The starting design was a 117-residue nanobody set against a ferredoxin family protein from Candidatus Hydrogenedentes, reaching it with all three CDRs. Predicted interface scores decided each verdict here, so the structures and outcomes are computed, not measured. Numbering runs sequentially along each chain, without an antibody scheme.

Target: MAKVSAPSRDGLKGTVAAILIDSGRCKGCGLCVESCPRNLIGMSDSLNAGGYHPACLRESAGCTGCAQCAMVCPDVAIEVVRGEAGDQLWK

Starting nanobody: QVQLQESGGGLVEAGGSLRLSCLGSGLFGSLLLNGWFRQAPGKEREFVASIWTRGSRTNYADSVKGRFTISRDNAKNTVYLQMSSLKPEDTAVYYCAGIDSFRREVWGQGTQVTVSS

The two are predicted to dock like this:
């Protein structure tokens, strides 16, 4: 299930959005790569603990927060982050 | 995959200005968020400023609001910290940081800023 942050005042203006990928959950199916309308997701060269190449965000600047990638992920590995919720990423 | 290198530190008199630069290499564009932190001797590392990759949202510690400005030049893979009205209490090692889509933190080596009275 994708987590969608509540909109902030800043998030409503010019959408500040990104995705987080739980590399440990991702089994490398590639559905998110095909689903991203801005073609921002690729597959990592590194293996995760499960032996898969997880999806990774190649370019963050184009993300609109549309959540297409999160909706298609069978591993529930993708979270959409917006606005002030992203400020909490620093621990 | 991403490496960060700070530059621009040095000695400056109180009231002066410095601009710190943070050059990113590798998959710099994959970072969601960039930031600056600082650590004075004997103190915990503290947050200074952050900027989202799109550059429309910034945050600052209260102690630096109005004096410091964070910015990002995506074409140059560089994050800046413009520091003005410097005070002796701004003396610290300044670290550039970023967060990627795996929520992993990337840190530079740090650059010393010393503000003399």
């Amino acid at each position: 299930m994708a987590k969608v942050s509540a909109p902030s005042r800043d998030g409503l203006k010019g959408t500040v959005a990104a995705i987080l990928i739980d590399s440990g959950r991702c089994k490398g199916c590639g559905l998110c790569v095909e689903s991203c309308p801005r073609n921002l997701i690729g597959m990592s060269d590194s293996l995760n603990a499960g032996g898969y190449h997880p999806a990774c965000l190649r370019e963050s600047a184009g993300c609109t927060g549309c959540a297409q990638c999160a909706m298609v992920c069978p591993d529930v590995a993708i979270e959409v982050v917006r606005g002030e919720a992203g400020d909490q990423l620093w621990k | 995959q991403v490496q960060l290198q700070e530059s621009g530190g040095g000695l400056v008199e109180a009231g002066g200005s410095l601009r710190l630069s943070c050059l990113g290499s590798g998959l710099f564009g994959s970072l969601l968020l960039n930031g600056w932190f600082r650590q004075a001797p004997g103190k915990e590392r503290e947050f200074v400023a952050s900027i989202w990759t799109r550059g429309s949202r910034t945050n600052y510690a209260d102690s630096v609001k109005g004096r410091f400005t964070i910015s990002r030049d995506n074409a140059k893979n560089t994050v800046y910290l413009q520091m003005s009205s410097l005070k002796p209490e701004d003396t610290a090692v300044y670290y550039c940081a970023g967060i990627d889509s795996f929520r992993r933190e990337v840190w530079g080596q740090g650059t010393q800023v010393t503000v003399s009275s």

CDR1 hydrogen-bonded to target S60, and CDR2 lay over target V16, A18 and G83 to D87. CDR3 paired its backbone with the strand at target I21, while binder L33, F37, A97 and I99 gathered around target W90. Each mutant was built from and compared with the reference, meaning the best design so far.

The first mutant was R54->V/S101->I. R54 had touched target A61 and bonded to the backbone of C63, while S101 bonded to the backbones of target I21 and L57. Computed binding went down sharply, and no reliable pose emerged. Both substitutions replaced hydrogen-bonding side chains with hydrocarbon, but their effects could not be separated.

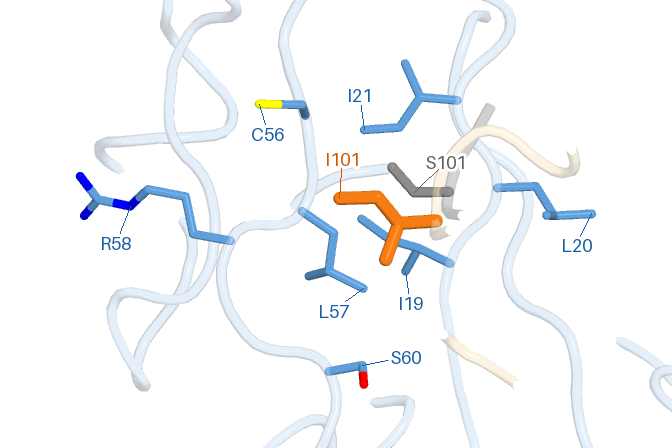
S101->I overlaid on the reference pose near target I21 and L57, with the old side chain gray, the new one orange and target residues blue. Only one of the repeated predictions is pictured each time, with dashes for its possible hydrogen bonds; only those that persist from model to model count as bonds in the text.

L33->M changed a leucine that rested against target W90. Predicted binding held level. Methionine kept that contact and also reached target L89, so a flexible hydrophobic chain of similar size seemed an adequate stand-in.

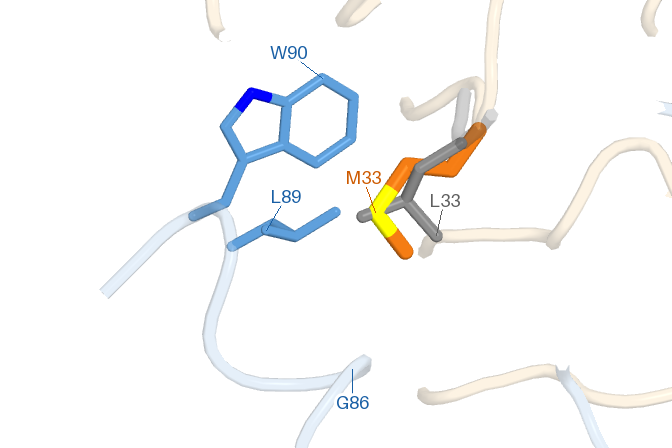
L33->M beside target G86, L89 and W90.

In L32->V/T53->W, the leucine had lain against target A18 and L20, and the threonine had bonded to target S60. The pair was computed to be neutral. Valine kept only A18, while tryptophan covered target S60 and A61 and bonded to the backbone of A17. Gains and losses may have cancelled.

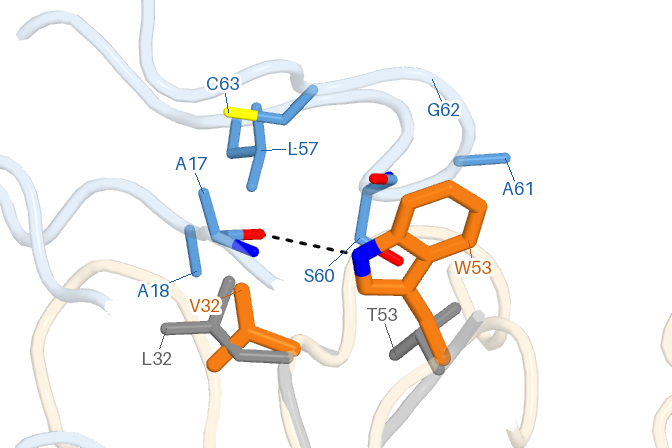
L32->V/T53->W near target A17, A18, S60 and A61.

L31->Y altered a residue that met target S60 through its backbone. This was predicted to weaken binding severely, leaving no dependable pose. Tyrosine has the same backbone groups, so the contact alone did not explain it; leucine may have helped shape the loop.

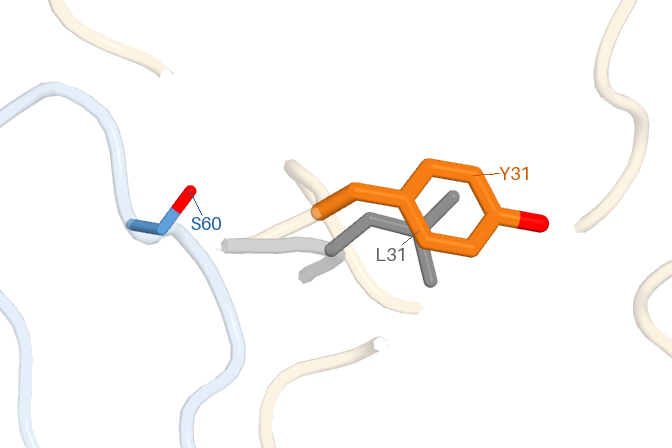
L31->Y superimposed on the reference pose by target S60.

Next came G29->A/T53->Q, at two residues that hydrogen-bonded to target S60. The combination was computed to be unfavorable, and its placement was uncertain. Since position 53 had accepted tryptophan in another pairing, I suspected the loss of glycine's backbone freedom, though neither substitution was tested alone.

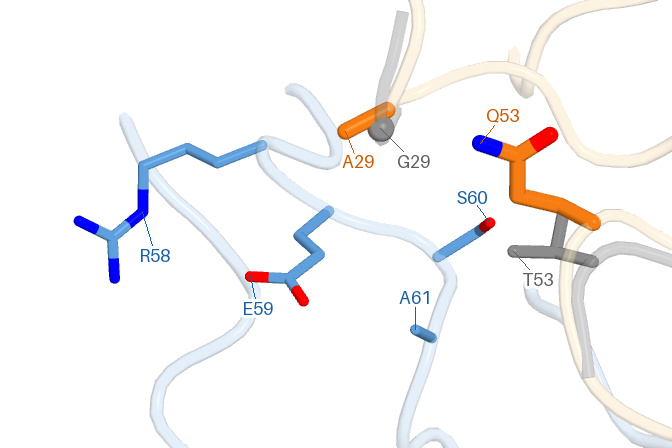
G29->A/T53->Q alongside target R58 to A61.

L33->W/R57->K/S101->V/F102->A spanned all the CDRs. L33 had touched target W90, R57 had formed salt bridges with target E84 and D87, S101 had bonded to target I21 and L57, and F102 had lain against target I21, S23, A55 and C56. The set was expected to hurt badly and gave no trustworthy pose. Removing the ring at 102 was one plausible cause among several.

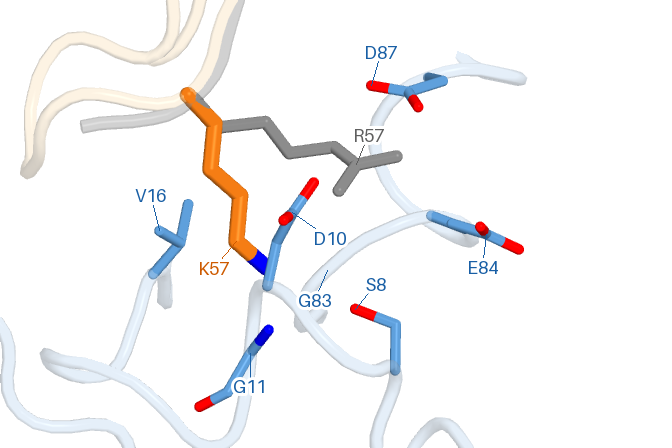
R57->K placed on the reference pose near target V16, E84 and D87.

F102->Y added a hydroxyl to that same ring, which sat among target I21, S23, A55 and C56. Computed binding went up, and this became the reference. Tyrosine preserved the packing and added a hydrogen bond to the backbone of target A55. That bond was the likely gain, since it came without giving up the ring's fit.

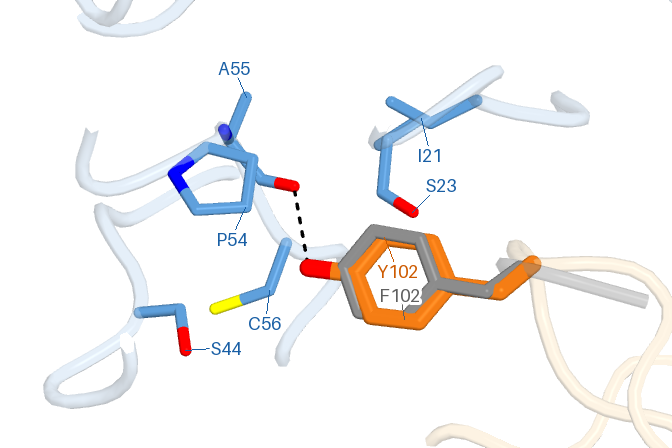
F102->Y among target I21, S23, A55 and C56.

N34->A/W52->I/S101->F/Y102->R followed. N34 had only grazed target W90, W52 had covered target V16, A18 and G86, S101 had paired with target I21, and Y102 had held the site by target A55. The result was computed to be strongly unfavorable, with no settled pose. Losing both aromatic side chains while enlarging 101 could have disrupted CDR2 and CDR3 together.

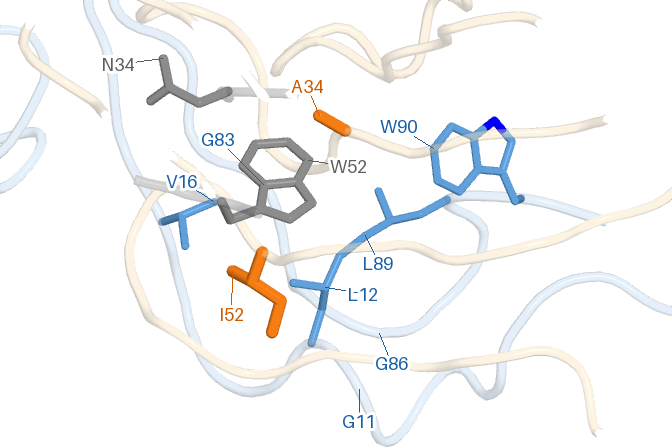
W52->I/N34->A near target V16, G86, L89 and W90.

W52->R changed only the tryptophan over target V16, A18 and G86. Predicted binding fell steeply, and the nanobody could not be placed with confidence. These small, nonpolar target residues probably suited a broad, flat ring much better than a flexible charged chain.

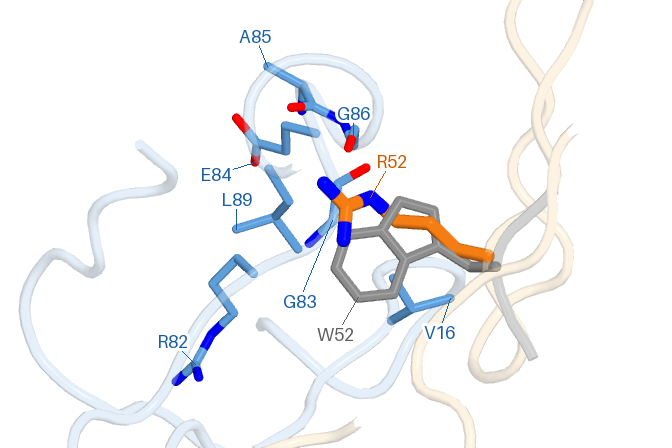
W52->R overlaid on the reference pose by target V16, G83, G86 and L89.

In S30->R/N59->S, S30 had touched target R58, and N59 by now scarcely reached target D87. Computed binding was essentially unchanged. R30 bonded to the backbone of target R58, S59 to target D87, and binder E105 to the backbone of target K91, while L32 lost target L20. Exposed hydrogen bonds compete with water, which may be why they added nothing overall.

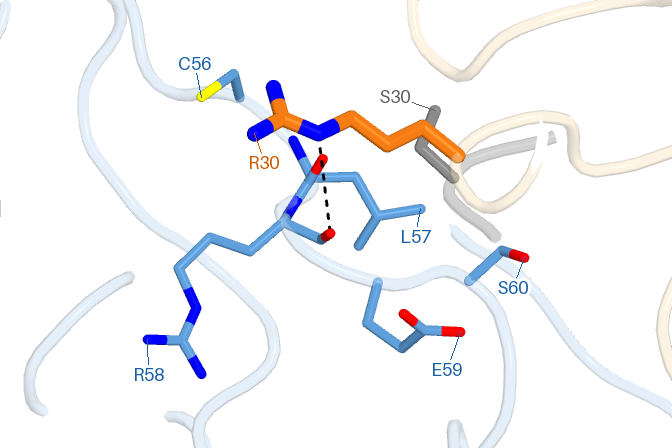
S30->R next to target L57, R58 and S60.

L33->F/R103->F put rings where leucine had contacted target L89 and W90 and arginine had lain along target L20. This was predicted to weaken binding greatly, and no credible pose was found. The neighbors were hydrophobic, but rigid rings may not have fitted where more flexible chains did.

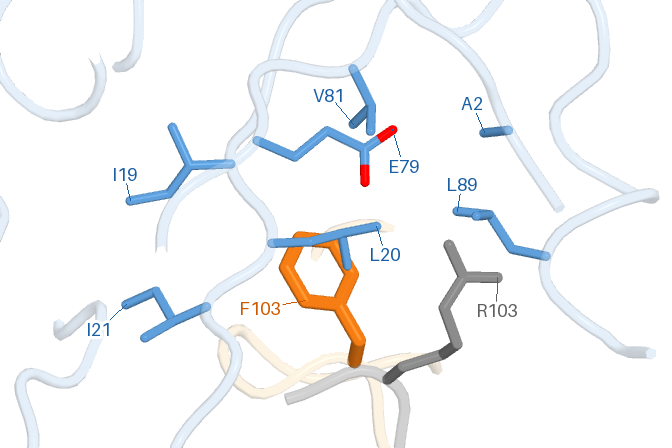
R103->F superimposed on the reference pose near target L20, E79 and L89.

L32->V/E105->K shortened the leucine on target A18 and L20 and reversed the charge of a residue that just brushed target W90. The pair was computed to be strongly favorable and became the reference. V32 kept A18, while K105 lay against W90 and bonded to the backbones of target W90 and K91. Binder S30 and T53 also gained contacts around target S60. Lysine plausibly suited the carbonyls and negative terminus at this end of the target chain. The earlier neutral pairing with L32->V also pointed toward K105, without isolating it.

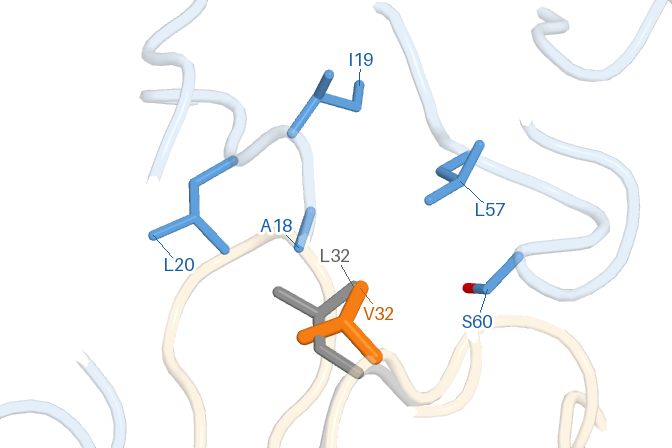
L32->V beside target A18, I19 and L20.

G35->R/W52->Y/T53->N/R54->F mostly concerned CDR2. G35 was barely in reach of target W90. In the new reference, W52 spread over target A17, A18, V81, G83, G86 and L89, T53 touched target S60 and A61, and R54 bonded to the backbones of target K13, V16, C63 and T64. Computed binding dropped heavily, with no reliable pose. A smaller ring at 52 or crowding at 35 could each have contributed.

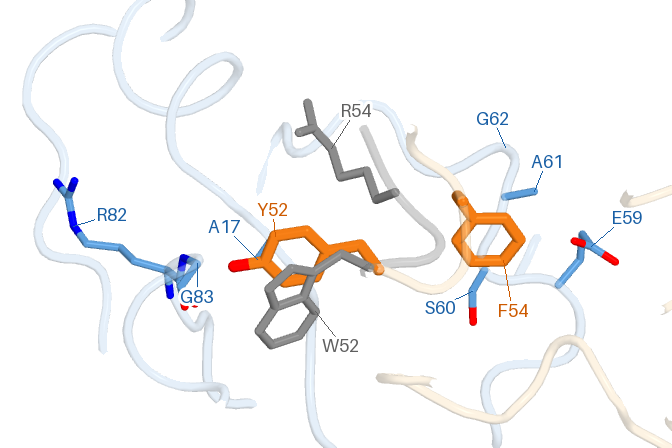
R54->F/W52->Y placed on the reference pose near target A17, S60, A61 and G83.

L33->A/G98->D involved the leucine on target L89 and W90 and a glycine at the fringe of W90. It was expected to hurt considerably. A33 hardly reached either target residue, D98 added no real contact, and some CDR1 bonds to target S60 disappeared. Lost hydrophobic cover and a charge close to the tryptophan were both reasonable explanations.

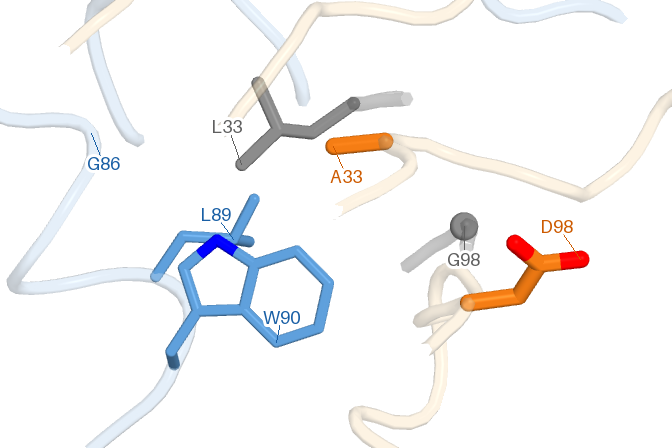
L33->A/G98->D around target G86, L89 and W90.

With G29->S/W52->F, the glycine had bonded to target S60 and the tryptophan had stretched from target A17 to L89. Binding was predicted to weaken. S29 retained the S60 bonds and added one to the backbone of target R58, but F52 touched only target A17 and G86. The shrunken aromatic footprint looked the likelier cause.

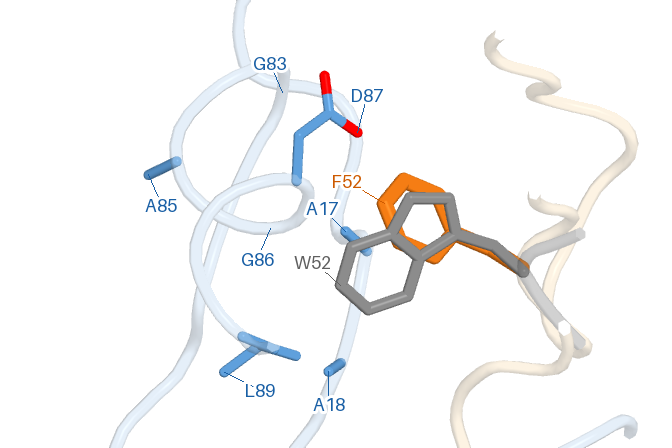
W52->F near target A17, A18, G86 and L89.

G29->V/L33->Y enlarged the glycine at target S60 and the leucine at target L89 and W90. Computed binding went far down. V29 had no lasting target contact, and S30 and T53 also let go of S60. Y33 kept W90 and bonded to target D87 but left L89. Branching at 29 may have distorted CDR1, or the tyrosine may have displaced it.

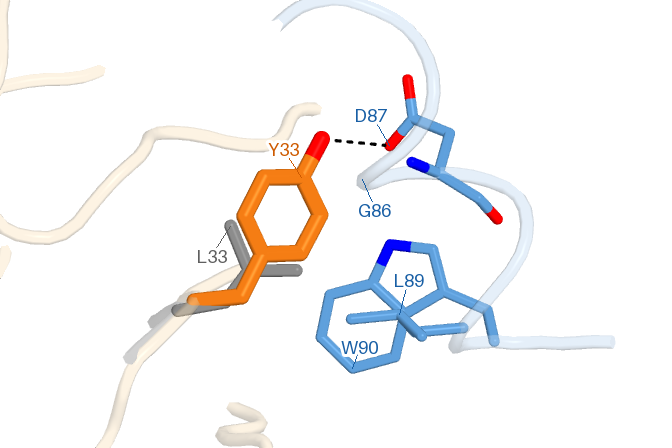
L33->Y among target G86, D87, L89 and W90.

R54->A/G55->N/R57->V/S101->T replaced the arginine bonded to the target backbone at K13, V16, C63 and T64, a glycine with no stable contact, the arginine on target G83, and the serine at target I21 and L57. The set was expected to help and became the reference. A54 and V57 made little contact, but N55 bonded to the backbone of target V16. T101 kept the strand pairing, added a bond to the backbone of target I19, and packed against I21 as well as L57. Threonine's hydroxyl and methyl plausibly suited this strand edge, although credit could not be divided. The arginines' contacts appeared dispensable in this combination.

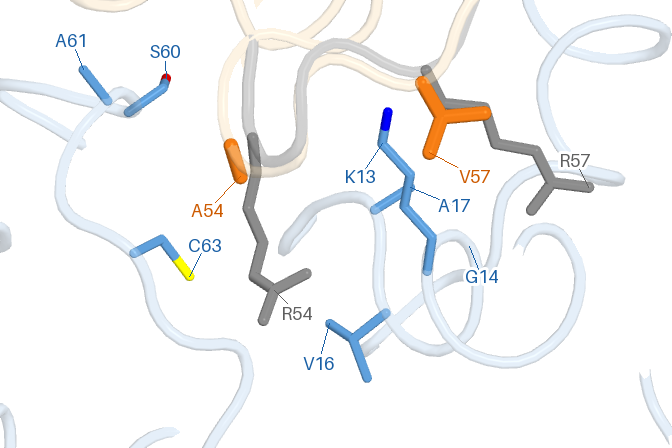
R54->A/R57->V near target K13, V16, A61 and C63.

In S30->A/G35->R/T101->D/Y102->V, S30 had bonded through its backbone to target S60, G35 had skimmed target W90, and T101 and Y102 had gripped target I19, I21 and A55. This was computed to be highly unfavorable, without a convincing pose. A carboxylate facing backbone carbonyls and the missing ring were both suspects, as was R35.

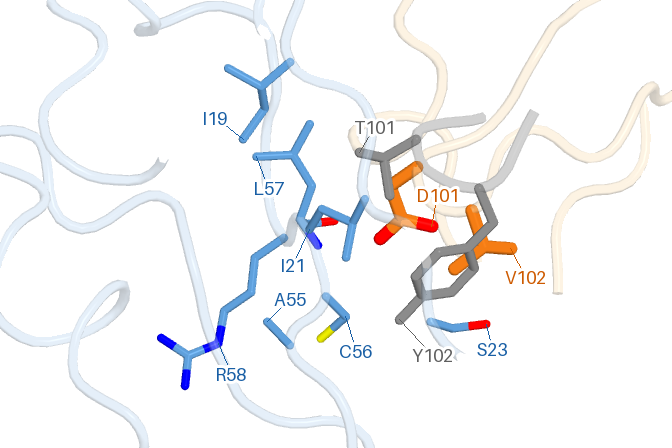
T101->D/Y102->V overlaid on the reference pose by target I19, I21, A55 and L57.

L31->S/Y102->I changed the leucine whose backbone met target S60 and the tyrosine at target I21, S23, A55 and C56. Predicted binding decreased sharply. S31 kept its bond, but I102 touched only I21, and G29 lost a bond to S60. Isoleucine apparently could not fill the ring's place, though serine may also have loosened CDR1.

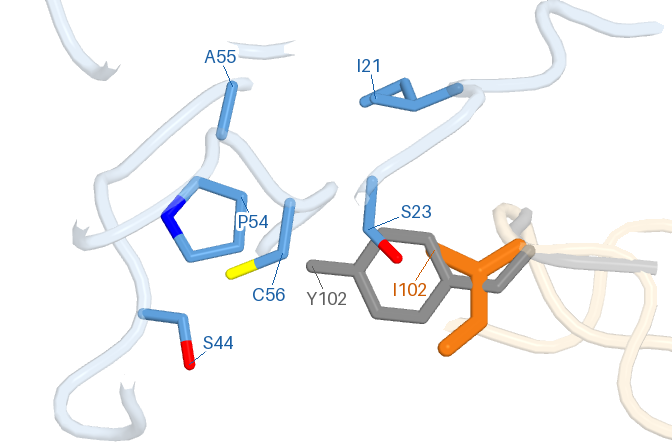
Y102->I beside target I21, S23, A55 and C56.

The best design overall carried L32->V/R54->A/G55->N/R57->V/S101->T/F102->Y/E105->K. Its predicted binding was far better than at the start, and its interface was modelled with confidence.

Final nanobody: QVQLQESGGGLVEAGGSLRLSCLGSGLFGSLVLNGWFRQAPGKEREFVASIWTANSVTNYADSVKGRFTISRDNAKNTVYLQMSSLKPEDTAVYYCAGIDTYRRKVWGQGTQVTVSS

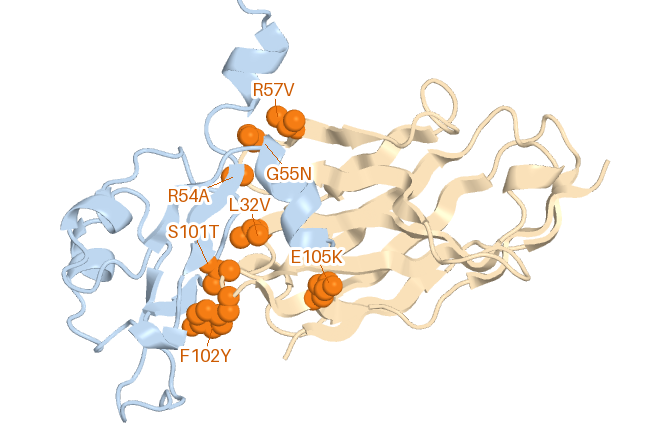
The final complex, with the target pale blue, the binder pale orange and side chains that differ from the start as orange spheres.

For this target, the predictions favored a CDR3 paired with the strand at target I19 to I21, using a small hydroxyl residue at binder 101 and tyrosine at 102 to reach the backbone of target A55. They favored tryptophan at binder 52, across the patch from target A17 and A18 to G86 and L89. Target W90 was best served by a hydrophobic surround, with leucine or methionine at binder 33 alongside F37, A97 and I99, and lysine at 105 near the chain's end. Binder G29 and L31 were best left alone to present the CDR1 backbone to target S60, as was R103, which lay on target L20 and L89 and finished in a salt bridge with E79.

The clearest things to avoid, each seen as a single substitution, were arginine at binder 52 and tyrosine at 31. Combined substitutions also argued against smaller residues at 52, nonaromatic ones at 102, rings or alanine at 33, hydrophobic or acidic residues at 101, and arginine at 35. Extra polar contacts at the rim did not by themselves guarantee better predicted binding.